# Tuning a nanobody against a cupin domain, one side chain at a time

The target was a cupin type-2 domain-containing protein.

Target sequence: MKVVRIDEVSREAHVTPLFTGPEVAKQVLLPDSKENVVNVVHFGKGVRNKFHTHDCEQILIITAGRGVVATEKEEKVVTVGDIVLISAGEKHWHGSNGESEFSHIFVSRKGSKMTQLED

Starting nanobody, numbered sequentially rather than by an antibody scheme: QVQLVESGGGLVQAGGSLRLSCAASGFTFDDYVMAWFRRAPGKEREFVAYIYNKTGYIEYTDSVKGRFTISRDHAKNTVSLQMNSLRPEDTAVYYCAKFVYTPRRNLTYWGQGTRVTVSA

The two are predicted to dock like this:
């Protein structure tokens, strides 16, 4: 059994082509898990990721601020306490819509493949 | 305390070039991004380009890609923006920014801006 306190895990820069701006950081919570990826992702105000898919389900748990989760069919505003399920292969993006910083826990299958669909 | 000072703005005709420079001074950090933003009259500040110090990764907004080049000089603690093939819609106040990543939070520092005017 392993217990982790989120506020004791250091933030790392998460500057990649997936995001619309540089103001993204992550916390890797359970790096030794064999089956799961569990990270916190912190988006700066107005920053989102670009359209992408994963070959597995993703769960987002909103922990701070107000953001948007979007598919090709719909957009939903999300706030602290909301839980989002994104299906495998579902084209989506999420992040801040410019009103606040936005943070969430991210849970997915370890070893899953992400494909970026927006340049 | 961190201070950012932009220079190199001015008036230029469409199709011309300018080079902006940003000098950073004060407290230093290990993990940061240097960026250029701009604000046109009556509009919100928008992203132009950034460079990440740890990897050298560079990104540009679509409207300037192929025309603008960001670069940095580590020894002088400066970042520059070479702006070529300027258009009237590039007219704006250009701001230097530094985004700092610490173990506990992100920090942002802004310069005061330098004005660029591109005449038709």

Nothing here was measured in the lab; all structures and binding effects are computational predictions.

## 1. R105→Y

The predicted effect of R105→Y on binding was detrimental. This residue in the binder's CDR3 loop only grazed target R11, whether as arginine or tyrosine, so the contacts did not explain the decline. The starting design remained the template, the best design so far and the basis for the next change.

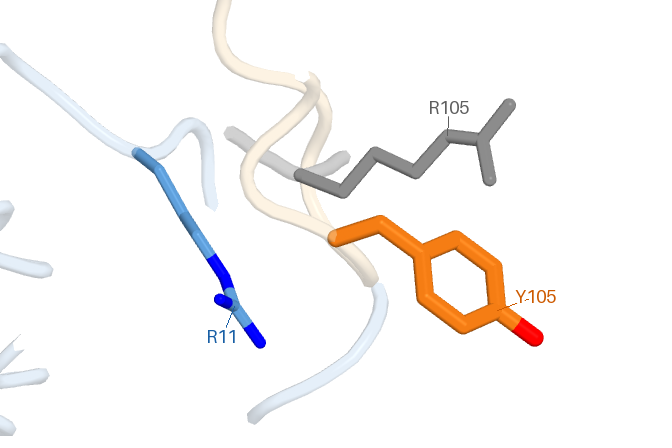
R105→Y near target R11, with the old side chain in gray, the new one in orange and the target in blue. Here and below, any dashes link polar atoms that lie close in one sampled model; the text goes by what most predictions agree on, which may be fewer bonds.

## 2. Y101→V

Predicted affinity improved with Y101→V. The CDR3 tyrosine had rested on target A13 and V15 and hydrogen-bonded to the backbone of P22. Valine instead settled against target R11, E12, A13 and A25. Meanwhile, binder D31 gained packing and a backbone hydrogen bond at target A13, and binder F37 reached target P22. A compact hydrophobic side chain may have let the surfaces fit more closely. This mutant became the template.

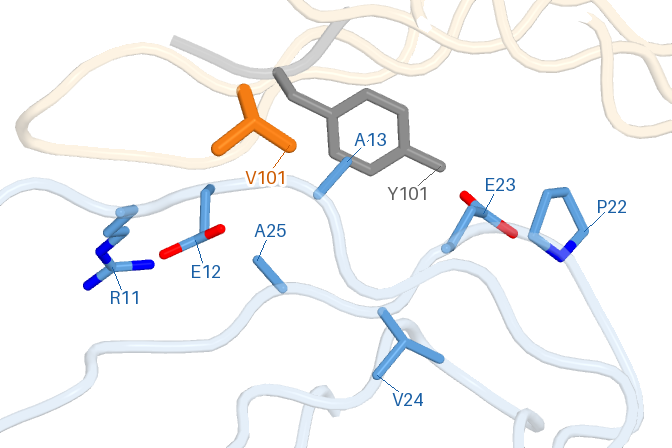
Y101→V among target residues R11 to A13 and P22 to A25.

## 3. D31→N

On this prediction, D31→N would make binding much weaker. The CDR1 aspartate had touched target A13 and hydrogen-bonded to its backbone, whereas asparagine found no lasting contact. Binder F37 also lost target P22, and binder Y57 lost target V15. Since the two side chains are similar in size, the charged carboxylate probably mattered.

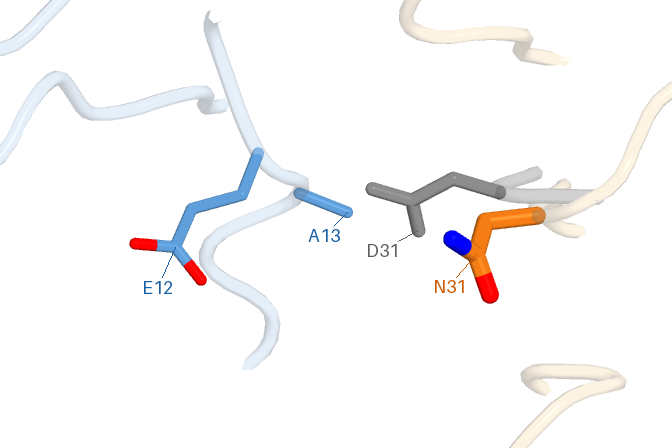
D31→N beside target E12 and A13.

## 4. V101→L

The next mutant carried V101→L, which greatly diminished modelled binding. Valine had nestled against target R11, E12, A13 and A25, but with leucine the binder could not be placed reliably. Leucine is also hydrophobic, so its extra length or different branching may have been the obstacle.

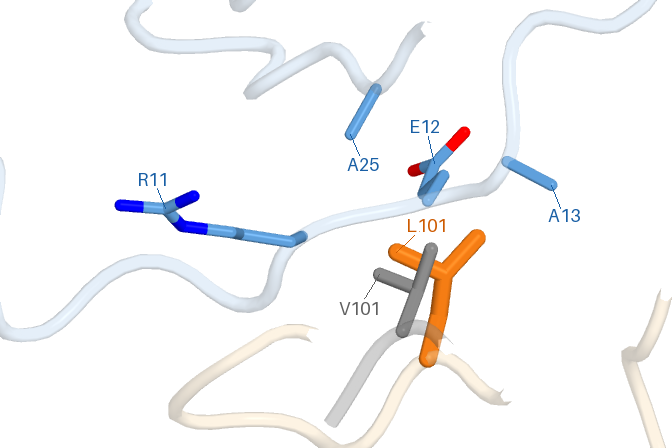
V101→L with target R11, E12, A13 and A25.

## 5. Y52→I

With Y52→I, predicted binding went down sharply. The CDR2 tyrosine had covered target A13 and V15, while isoleucine reached only V15. Binder V33, Y57 and P103 also lost their packing against target P22, V15 and S10, respectively. The broad ring seemed to help seat the binder well beyond its own patch.

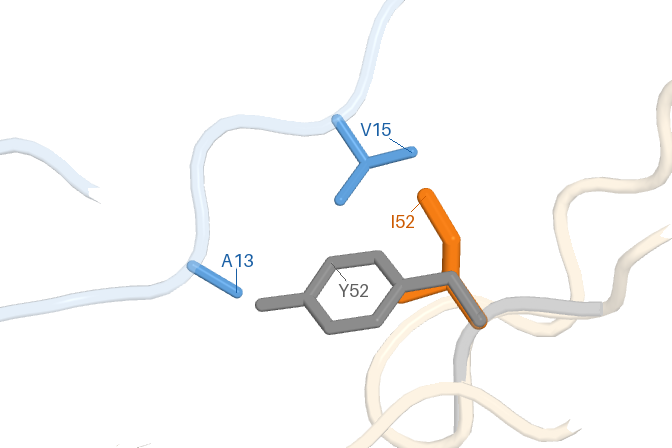
Y52→I beside target A13 and V15.

## 6. Y57→W

The change Y57→W brought a decline in computed binding. Tyrosine at this CDR2 position had lain across target V15 and P17. Tryptophan kept only P17, which binder E59 now touched as well. The larger ring apparently fitted this nonpolar patch less well, and the template kept its tyrosine.

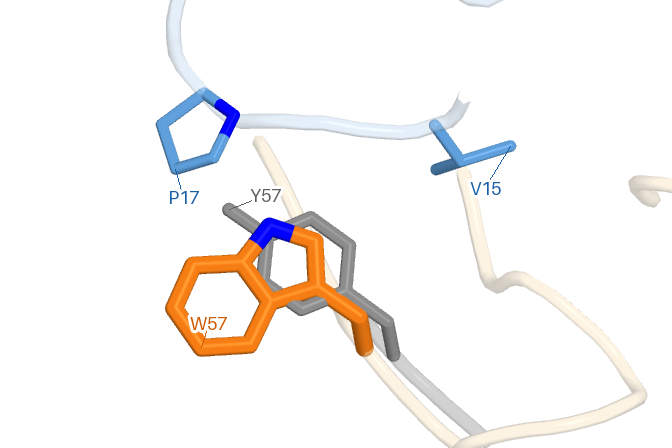
Y57→W beside target V15 and P17.

## 7. N106→Q

The effect of N106→Q on predicted binding was favorable. The CDR3 asparagine had hydrogen-bonded to target R11. Glutamine, one methylene longer, kept that bond and also leaned against target R11, A25 and H42. Elsewhere, binder F47 gained contact with target G21 and P22, and binder T108 with target E23. Which of these additions mattered, if any, was unclear. The template now carried both V101 and Q106.

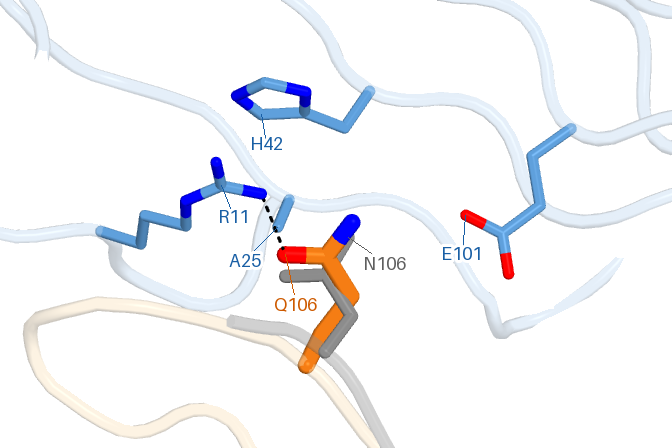
N106→Q among target R11, A25, H42 and E101.

## 8. P103→Q

Expected affinity was compromised by P103→Q. Like the CDR3 proline, glutamine touched target S10 and made a backbone-to-backbone hydrogen bond with target R11. The losses lay elsewhere: binder D31 no longer packed against target A13, and binder R104 lost its hydrogen bond to the backbone of target D7. Proline restricts backbone motion and may have held the loop in a useful shape.

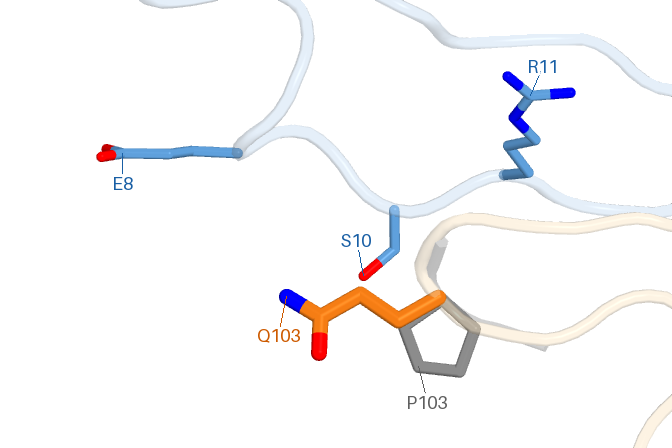
P103→Q near target E8, S10 and R11.

## 9. D31→I

The prediction for D31→I was much weaker binding. Isoleucine only brushed target A13, and its hydrocarbon side chain could not replace aspartate's hydrogen bond to the backbone there. Binder F47 lost target G21, and a new salt bridge between binder E59 and target K50 did not compensate. Together with the asparagine mutant, this suggested a specific need for aspartate's charged hydrogen-bond acceptor.

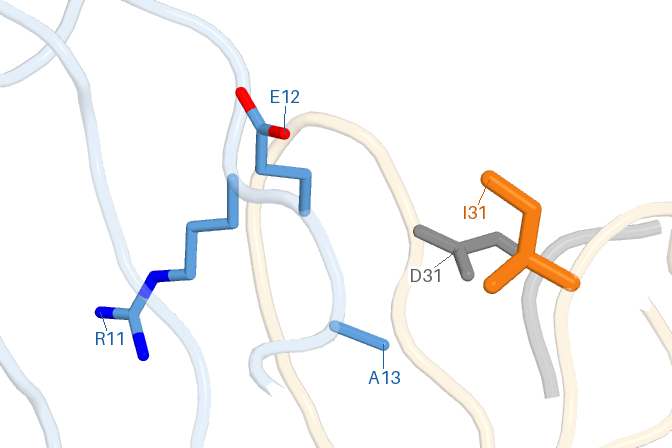
D31→I beside target R11, E12 and A13.

## 10. F99→M

Next came F99→M, and modelled binding was greatly diminished. The CDR3 phenylalanine had lain along target P22, E23 and V24, while the methionine mutant yielded no dependable bound arrangement. A flexible chain, though hydrophobic, was probably a poor substitute for a flat, rigid ring.

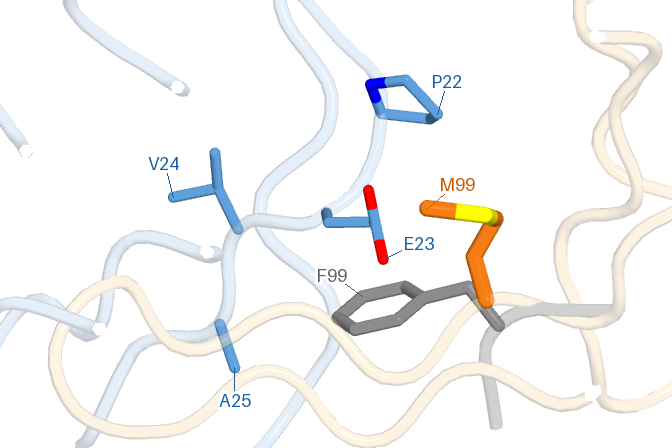
F99→M, overlaid on the template's pose, with target P22 to A25.

## 11. Q106→S

With Q106→S, predicted binding stayed about where it was. Serine kept the hydrogen bond to target R11 but gave up glutamine's packing against R11, A25 and H42, so that packing appeared dispensable. Asparagine had made a hydrogen bond to R11 too, leaving its poorer showing unexplained. The template retained Q106.

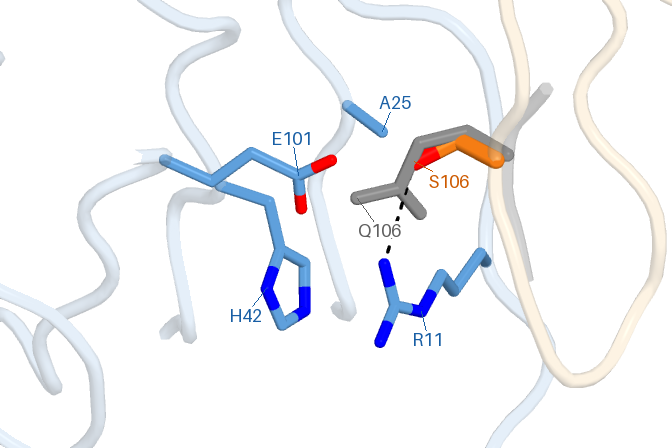
Q106→S among target R11, A25, H42 and E101.

## 12. F99→V

The change F99→V produced a steep decline in computed binding. Where phenylalanine had spanned target P22 to V24, valine touched only E23. Binder Q106 traded its hydrogen bond with target R11 for one to the V24 backbone and a contact with E23, while binder T108 lost its packing against E23. Valine was probably too small to cover this stretch.

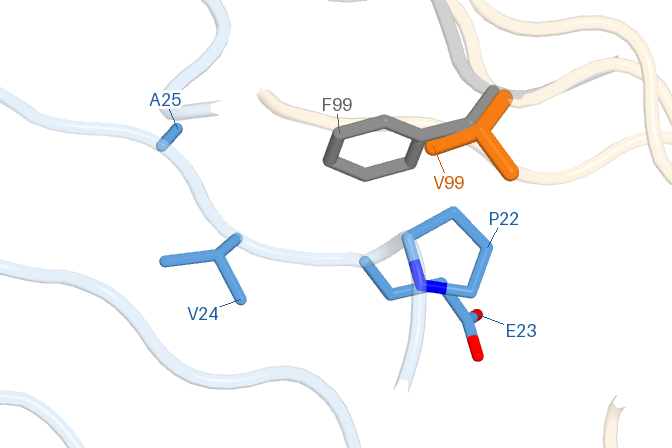
F99→V alongside target P22, E23, V24 and A25.

## 13. T108→H

The predicted effect of T108→H was strongly detrimental. Locally little changed, since histidine, like the CDR3 threonine, touched target E23 and hydrogen-bonded to it. In the binder's framework, however, F37 lost target P22, and F47 lost target T20 and G21. Replacing threonine may have shifted how the binder sat against this target loop.

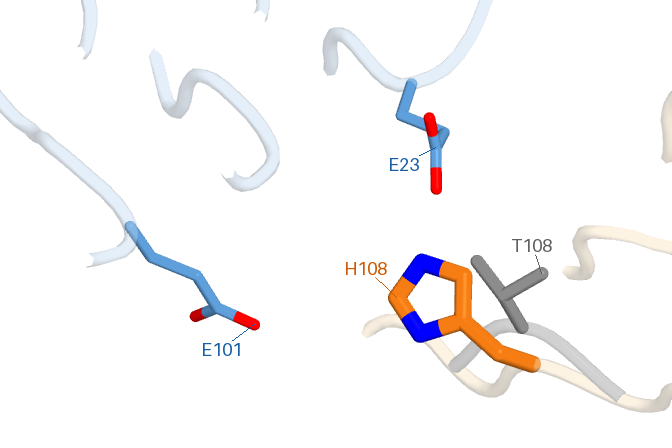
T108→H near target E23 and E101.

## 14. V101→E

Expected affinity was severely compromised by V101→E. Valine's fit against target R11, E12, A13 and A25 gave way to a complex too uncertain to interpret. A negative charge near target E12 may have been unwelcome, but tyrosine and leucine had also fared worse than valine, pointing to size and shape as the shared constraint.

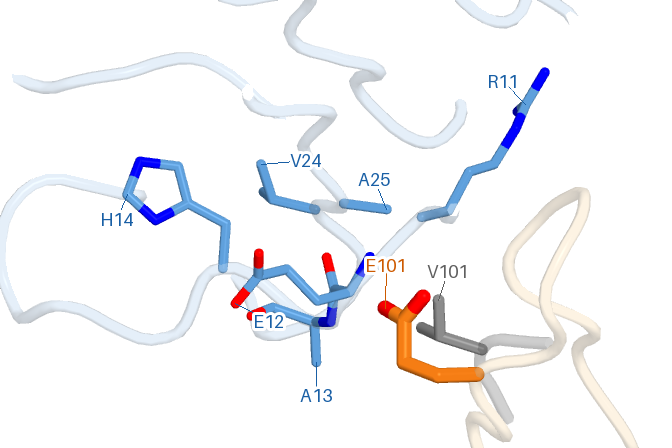
V101→E, overlaid on the template's pose, with target R11 to H14, V24 and A25.

## 15. F99→L

On this prediction, F99→L would make binding far weaker. Without the ring that had rested on target P22, E23 and V24, the binder again had no convincing placement. Methionine, valine and leucine had all fallen well short, suggesting that this site needed an aromatic face as well as hydrophobicity.

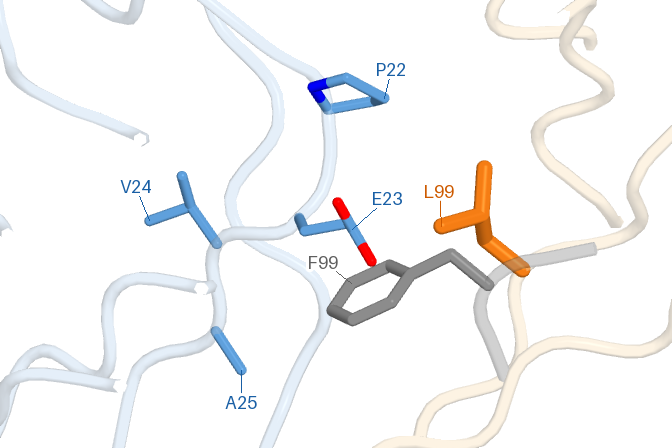
F99→L alongside target P22 to A25.

## 16. T108→K

This mutant carried T108→K, which diminished modelled binding. Lysine formed a salt bridge with target E23 in place of threonine's hydrogen bond and packing. As with histidine, binder F37 lost target P22, and binder F47 lost target T20 and G21. Pairing opposite charges apparently did not make up for the disturbed framework contacts.

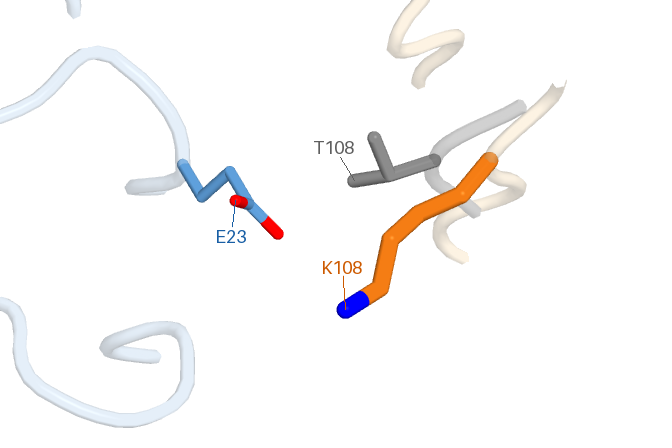
T108→K beside target E23.

## 17. Y50→I

With Y50→I, predicted binding dropped a long way. The CDR2 tyrosine had bridged target V15 and P22, while isoleucine reached only P22. Binder F47 lost target P22, and binder R104 and T108 lost their hydrogen bonds to target D7 and E23, respectively. Binder D62 also came close to target D119, a potentially repulsive pairing. The ring's reach probably helped keep the binder aligned.

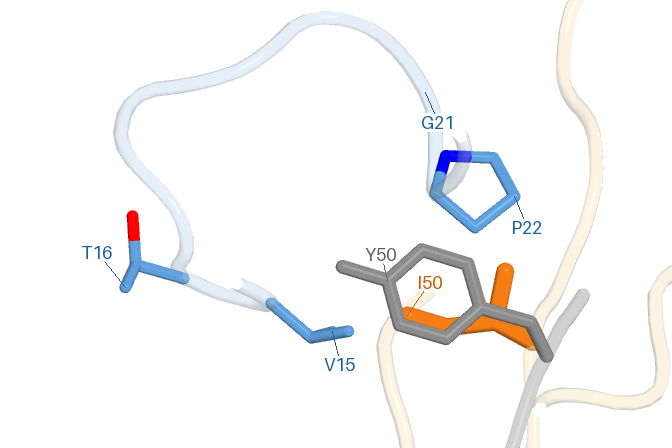
Y50→I among target V15, T16, G21 and P22.

## 18. T108→N

The change T108→N led to a decline in computed binding. Threonine had touched and hydrogen-bonded to target E23, but asparagine made no persistent contact. Once more, binder F37 lost target P22, and binder F47 lost target T20 and G21. Those losses accompanied every replacement of T108, whether or not it engaged E23, making them the likelier common cause. The template was unchanged.

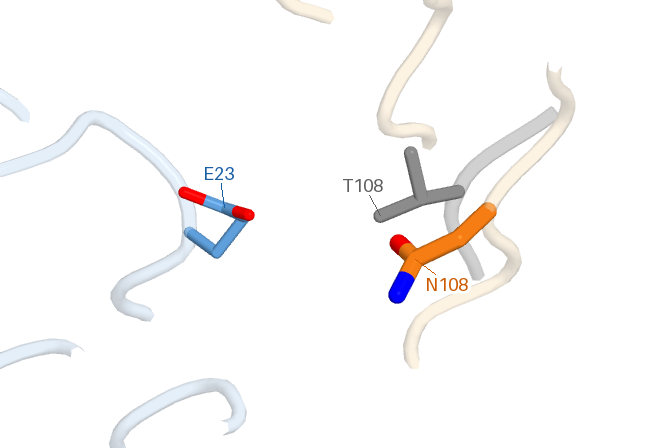
T108→N beside target E23.

## The resulting design

The best design was the template from mutant 7, carrying Y101→V/N106→Q. It was predicted to bind far better than the starting nanobody, and its interface was modelled with confidence.

Final sequence: QVQLVESGGGLVQAGGSLRLSCAASGFTFDDYVMAWFRRAPGKEREFVAYIYNKTGYIEYTDSVKGRFTISRDHAKNTVSLQMNSLRPEDTAVYYCAKFVVTPRRQLTYWGQGTRVTVSA

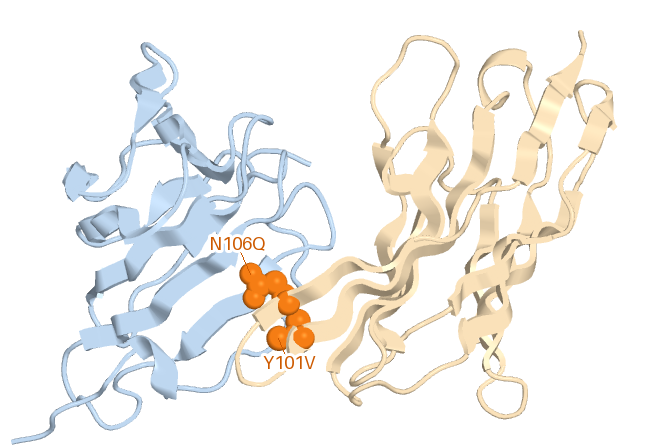
The final complex, with the target in pale blue, the binder in pale orange and the Y101→V/N106→Q side chains as orange spheres.

## What this target wants from a binder

The predictions favored aromatic coverage of the target's surface from A13 to V24. Binder Y50, Y52 and Y57 gathered around target V15, while binder F99 lay along target P22 to V24. Binder V33, F37 and F47 also met target P22, though they were never varied. At binder position 101, the preference was instead for compact valine, tucked between target R11 to A13 and A25.

Among polar contacts, the predictions favored binder D31 for the target's A13 backbone and binder T108 for target E23. Glutamine or serine at binder position 106 served about equally against target R11. Proline was preferred to glutamine at binder position 103, where the two backbones paired.

The changes to avoid, on these predictions, were non-aromatic replacements at binder positions 50, 52 and 99, longer side chains at 101, and loss of the carboxylate at 31 or the threonine at 108. Adding aromatic bulk at 57 or 105 was also unfavorable. Even a new salt bridge did not improve predicted binding when packing elsewhere was lost, so each change is best judged across the whole interface.